Client: The target is an ArsR family transcriptional regulator from Halonotius roseus.

Target sequence: MLIPISSVSRIRVIEAFTRNASRRLSTDDIARLSDTKPSVARSQTQRLSELGIIEAVDGEENTFELNSDDEIGQLLRQLEGVVLKRLLEGEE

Starting binder: SPEEEAEIEELAEAFIKIFKVLVPDVPKLSPEEQEEIIEAFADFFVDFVIAALGLDPDDPEYSREALKREFIEELREVIERLAAQ

Computed backbone of the complex, before any changes:
Amino acid sequence: MLIPISSVSRIRVIEAFTRNASRRLSTDDIARLSDTKPSVARSQTQRLSELGIIEAVDGEENTFELNSDDEIGQLLRQLEGVVLKRLLEGEE
Amino acid sequence: SPEEEAEIEELAEAFIKIFKVLVPDVPKLSPEEQEEIIEAFADFFVDFVIAALGLDPDDPEYSREALKREFIEELREVIERLAAQ
């Protein structure tokens, strides 16, 4: 069975994690940051967890972070680092 | 500038890696669904690139529209290559 995985909302959720790559985000945080309905944020968060890009935070309900053991999770953190590096260089 | 072009290419390569993992079934979708996904992902890419590189909004070579158009074409090529596999 092939599930349509292509969703504009999934891209918005990934964007939220990329801009907040060092943070732990609740599903409510994700809905606000990605401008999606809470039910959509929950569904896409589950799909991203199944893909291994994010993982649930131990001991925190409905809270997720980028998976540091996953190649894409690592890449998204690197992307946030590029923005931070530019801001710091601009201040010098 | 050549430096900015190189940085944009590096970011594009990174985003293409993300795209392939995020939407692996995209070649199997209808053309309309593919275009919606491409459009959304290109918006993400361009907004990130403009912010990360501090691009000059007065530079017609690096306008949002021009960057988006180029990346959309690159994503279409990626989808074609995936479909050939």

Consultant: All structures and outcomes here are computed, so every verdict on binding is a prediction, not a measurement.

Client: What happens with binder Asp25 to Ala? This loop residue has no lasting target contact.

Consultant: The design ranks worse than the start, our reference, and has no reliable pose. Contacts don't explain this, though aspartate may help shape the loop.

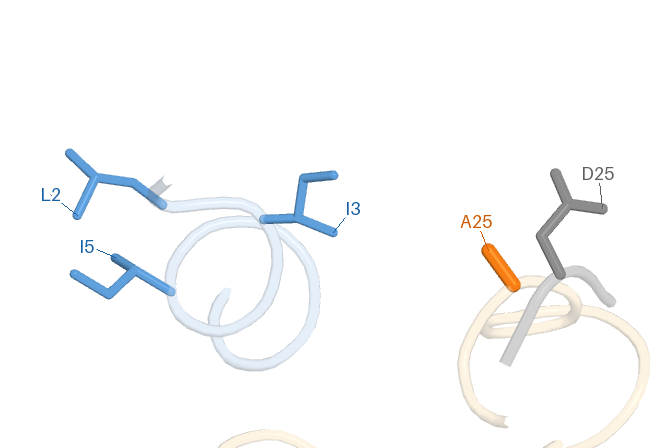
Asp25 to Ala near target Leu2, Ile3 and Ile5, with the old side chain gray, the new one orange and target residues blue. These views use one predicted model apiece and draw its polar contacts as dashes; the text follows the consensus of the predictions, so the two can differ.

Client: And Leu11 to Gln with Phe44 to Met? Leu11, in the binder's first helix, grazes target Leu79. Phe44, in the second, lies against target Ile11, Ile14, Glu15 and Thr18.

Consultant: It is a poorer predicted binder, and the model cannot place it with confidence. Either the added polarity or the lost ring could weaken nonpolar packing.

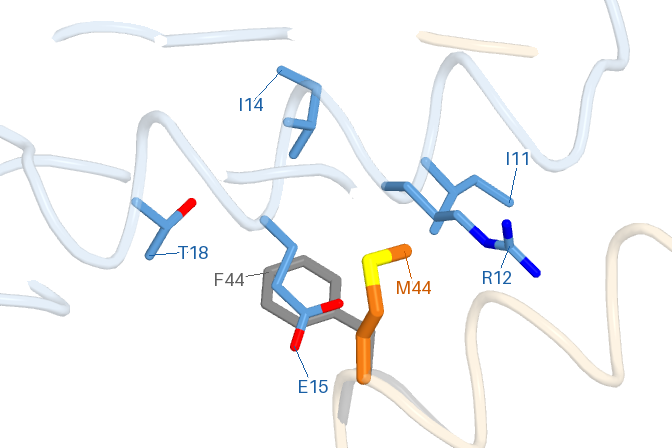
Phe44 to Met, overlaid on the reference pose, with target Ile11, Ile14, Glu15 and Thr18.

Client: What about Ile37 to Asn with Phe48 to Thr, both in the second helix? Ile37 brushes target Ser7 and Ile11, while Phe48 rests on target Thr18, Leu79 and Val83.

Consultant: This ranks better and becomes the reference. Asn37 packs against both neighbors and hydrogen-bonds to target Ser7, while Thr48 keeps no steady contact. Pairing an amide with a hydroxyl plausibly helps, though the edits aren't separated.

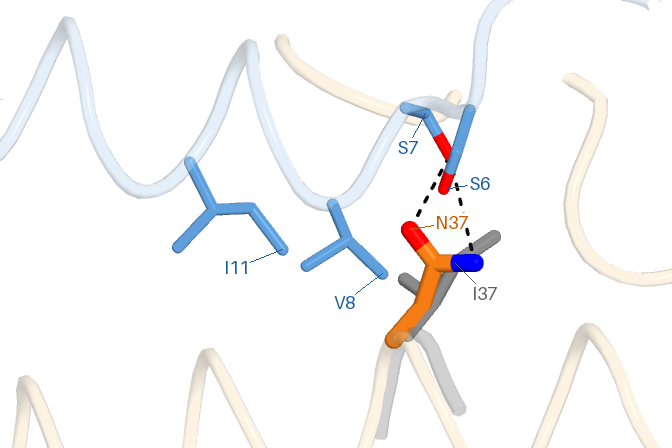
Ile37 to Asn, with target Ser7, Val8 and Ile11.

Client: How about Leu22 to Phe with Phe44 to Leu? Leu22 touches target Arg10 and Ile14, and its backbone hydrogen-bonds to that arginine. Phe44 covers target Ile14, Glu15 and Thr18.

Consultant: The design ranks far worse, with no dependable pose. A ring may crowd position 22, or leucine may underfill position 44.

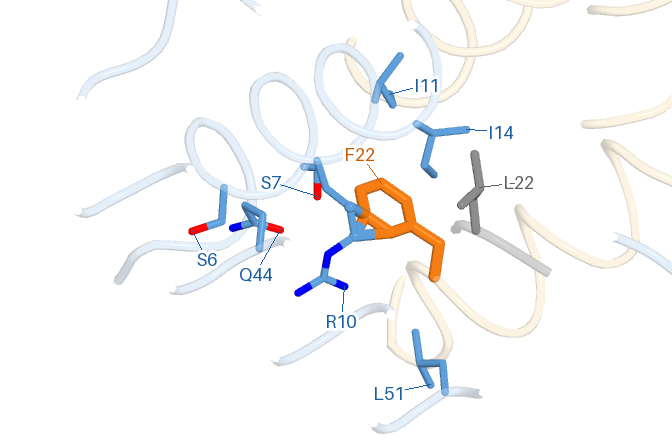
Leu22 to Phe, with target Ser7, Arg10, Ile11 and Ile14.

Client: Take Val21 to Ala with Asn37 to Gln. Val21 meets target Ile72, and Asn37 touches target Ser7 and Ile11.

Consultant: That gives a poorer predicted binder. Ala21 still reaches Ile72, and Gln37 keeps the hydrogen bond to Ser7 but leaves Ile11. The longer amide may fit less snugly, or alanine may bury too little surface.

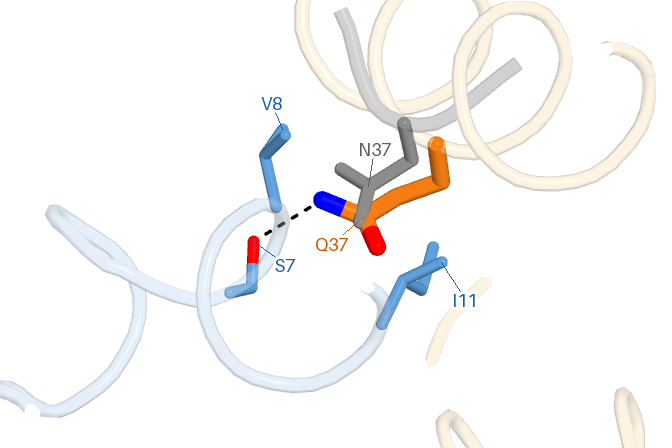
Asn37 to Gln, with target Ser7, Val8 and Ile11.

Client: And Leu11 to Phe with Ala14 to Asp, in the first helix? The old residues only skim target Leu79 and Leu75, respectively.

Consultant: The pair ranks better, making a new reference. Phe11 packs against Leu79 and Asp14 against Leu75, while binder Ala52 gains target Val83. Larger side chains probably close gaps over these leucines, but neither edit can take sole credit.

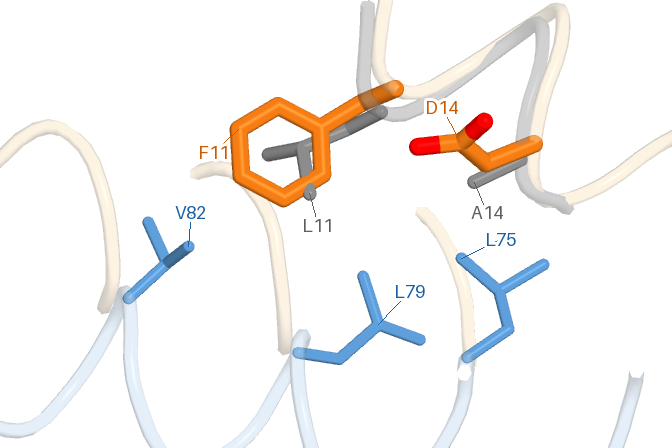
Leu11 to Phe and Ala14 to Asp, with target Leu75, Leu79 and Val82.

Client: What does Val23 to Phe do? This loop valine sits against target Ser7 and Ile11.

Consultant: It makes a far poorer predicted binder. The ring keeps both contacts and adds target Arg10, but binder Asn37 and Ala40 lose target Ile11. Despite some gains elsewhere, its bulk seems to disturb a close fit.

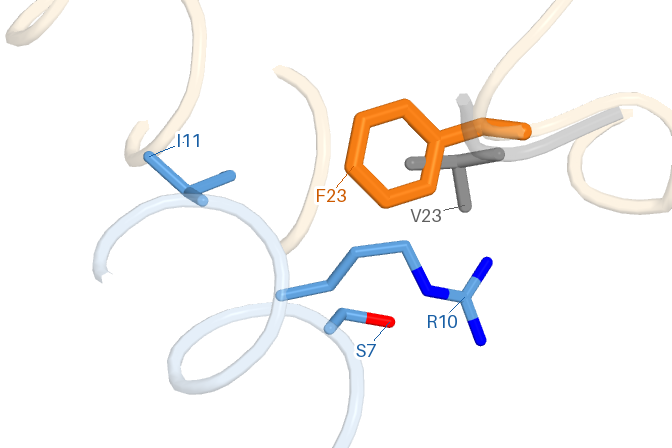
Val23 to Phe, with target Ser7, Arg10 and Ile11.

Client: What about Glu36 to Ala? The glutamate, in the second helix, just brushes target Val8.

Consultant: This one ranks better and is carried forward. Ala36 only grazes target Ile5 and Val8, and binder Ala52 loses target Val83, so contacts explain little. Removing a charge beside nonpolar residues may help, as may alanine's preference for helices.

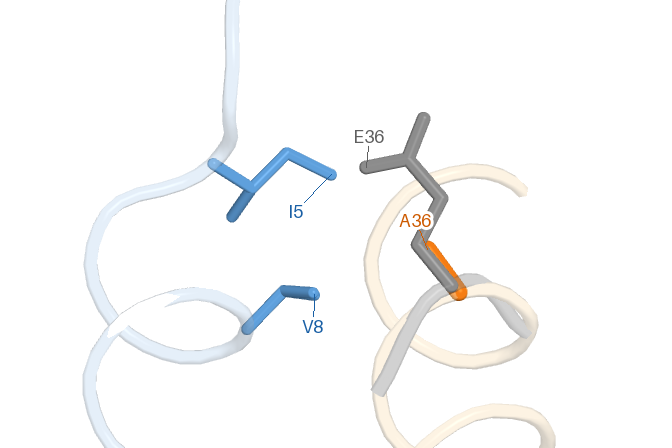
Glu36 to Ala, with target Ile5 and Val8.

Client: And Thr48 to Phe, restoring the original residue? In the current reference, the threonine hydrogen-bonds to target Arg19.

Consultant: The result is a better predicted binder and our new reference. Phe48 covers target Leu79 and Val83, binder Asp47 forms a salt bridge with Arg19, and binder Asp14 reaches Leu79. The ring likely suits this nonpolar patch, which suggests Asn37 drove the earlier gain.

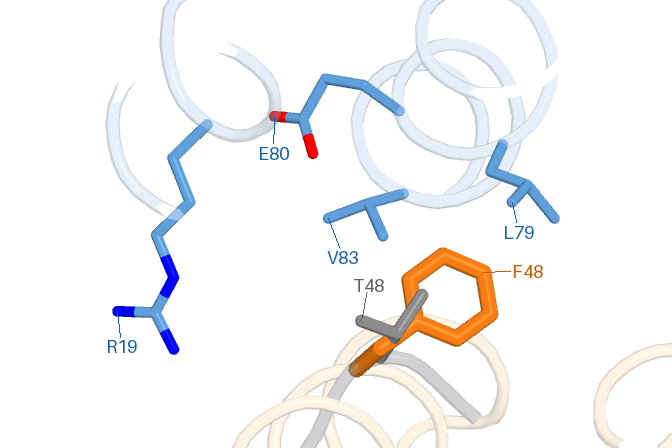
Thr48 to Phe, with target Arg19, Leu79, Glu80 and Val83.

Client: How does Val23 to Leu with Leu53 to Tyr fare? Val23 contacts target Ser7 and Ile11, and Leu53 lightly touches target Arg86.

Consultant: It ranks worse. Leu23 keeps its partners and Tyr53's backbone hydrogen-bonds to Arg86, but binder Asn37 loses its bond to target Ser7, and binder Glu33 leaves target Ile5. Crowding at position 23 would fit, although Tyr53 may contribute.

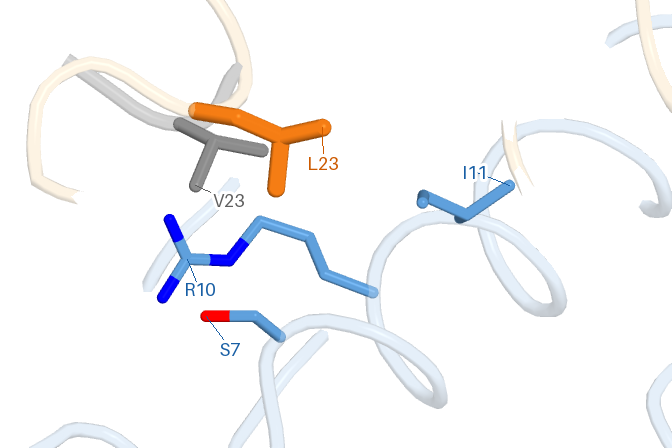
Val23 to Leu, with target Ser7, Arg10 and Ile11.

Client: What about Phe15 to Tyr? This first-helix ring leans on target Leu79.

Consultant: That design ranks far worse. Tyr15 still meets Leu79, though binder Asp14 no longer does. So small a shift hardly explains the drop; perhaps the hydroxyl lacks room or a hydrogen-bonding partner.

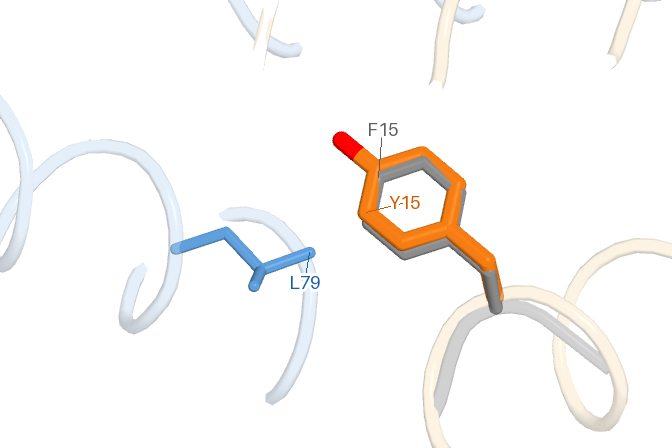
Phe15 to Tyr, with target Leu79.

Client: And Phe15 to Trp with Phe48 to Trp? Both touch target Leu79, and Phe48 also touches target Val83.

Consultant: Together they make a poorer predicted binder. Those contacts survive, and Trp48 adds target Val82 and a hydrogen bond to Leu79's backbone. However, binder Asp14 loses Leu79 and binder Leu22 loses target Ile11, so one or both rings may be too large.

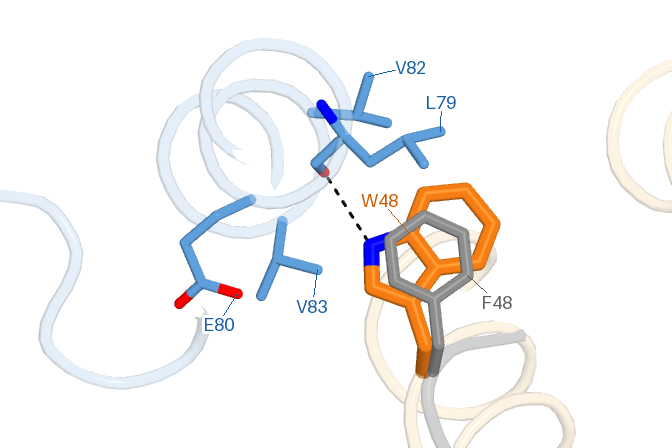
Phe48 to Trp, with target Leu79, Glu80, Val82 and Val83.

Client: Consider Phe44 to Arg. The ring currently lies across target Glu15 and Thr18.

Consultant: It ranks far worse. Arg44 forms a salt bridge with Glu15 but leaves Thr18, and binder Asp47 loses its bridge to target Arg19. As with methionine and leucine, the flat aromatic surface may be what is missed.

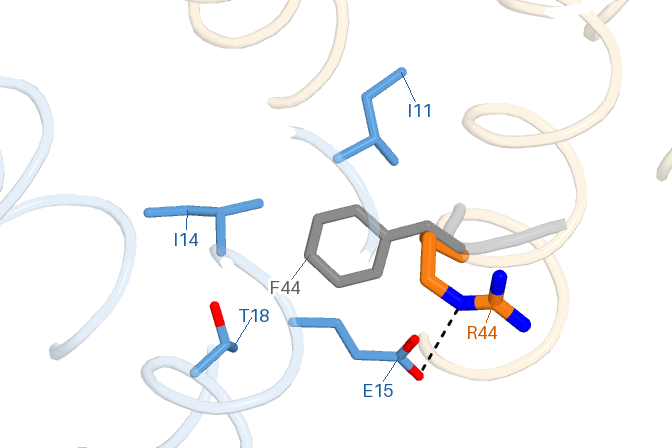
Phe44 to Arg, with target Ile11, Ile14, Glu15 and Thr18.

Client: What of Val21 to Asn with Ala51 to Glu? Val21 touches target Ile72, and Ala51 touches target Val83.

Consultant: The ranking is about level, so the reference stays. Both contacts persist, and Glu51 bridges to target Arg19 while binder Asp47 lets go. One salt bridge apparently just replaces another.

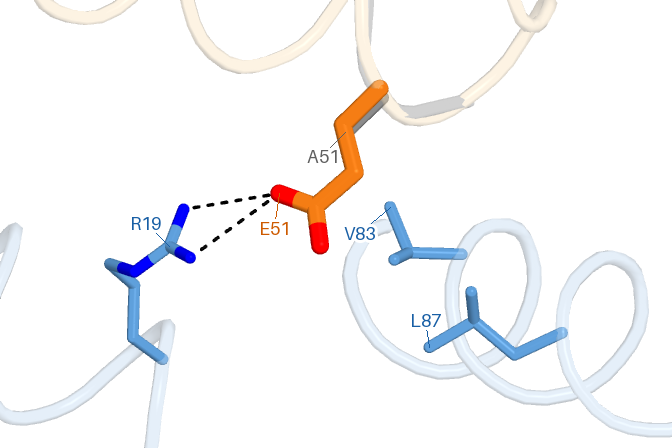
Ala51 to Glu, with target Arg19, Val83 and Leu87.

Client: And Val21 to Ala with Leu53 to Pro? Val21 rests on target Ile72, while Leu53 skims target Arg86.

Consultant: This is a poorer predicted binder. Both contacts remain, and the backbones of binder Ile50 and Ala51 bond to Arg86, but binder Phe11 and Asp14 lose target Leu79. Proline may distort the helix end, though Ala21 also appears in another poorer design.

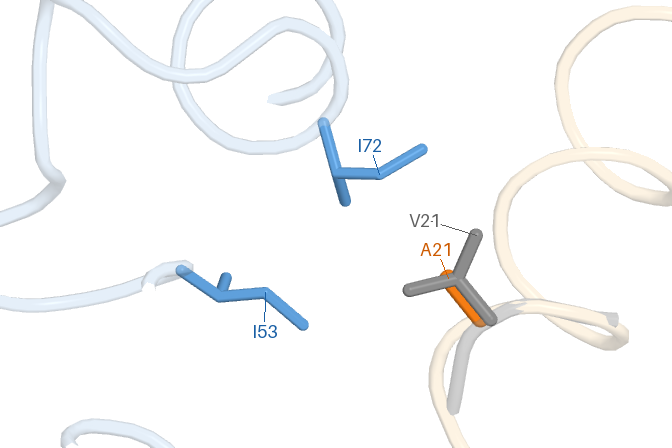
Val21 to Ala, with target Ile53 and Ile72.

Client: What about Asp14 to Asn? The aspartate lies against target Leu75 and Leu79.

Consultant: It ranks about the same, leaving the reference in place. Asn14 keeps both contacts, suggesting that shape matters more than charge here.

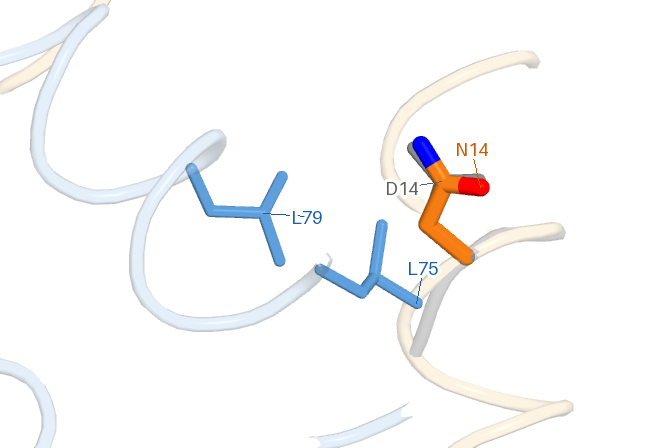
Asp14 to Asn, with target Leu75 and Leu79.

Client: Which design is best overall?

Consultant: The one that restores Phe48. It carries Leu11 to Phe, Ala14 to Asp, Glu36 to Ala and Ile37 to Asn, and ranks far better than the start, with a confidently predicted interface.

Final binder: SPEEEAEIEEFAEDFIKIFKVLVPDVPKLSPEEQEANIEAFADFFVDFVIAALGLDPDDPEYSREALKREFIEELREVIERLAAQ

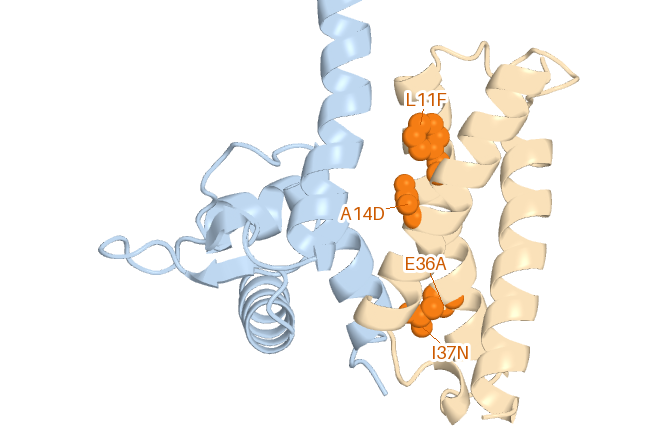
The final complex, with the target pale blue, the binder pale orange and side chains that differ from the start as orange spheres.

Client: What does this target want from a binder?

Consultant: The predictions favor nonpolar cover with selected polar contacts. Binder Phe11, Phe15 and Phe48 surround target Leu79, with Asp or Asn at binder position 14 alongside. Binder Ile18 and Val21 cover target Ile72, while binder Leu22, Val23, Ala40 and Phe41 gather around target Ile11. Binder Phe44 supplies a ring over target Glu15 and Thr18.

Among polar contacts, the favored design pairs binder Asn37 with target Ser7, binder Lys17 with target Glu71, and binder Asp47 with target Arg19. It also keeps Asp25 in the loop and a small, uncharged Ala36.

The predictions argue against enlarging binder positions 15 and 23 or replacing Phe44, even to gain a salt bridge. Phe22, Ala21, Trp48 and edits at position 53 are also suspect, though each appears only alongside another edit.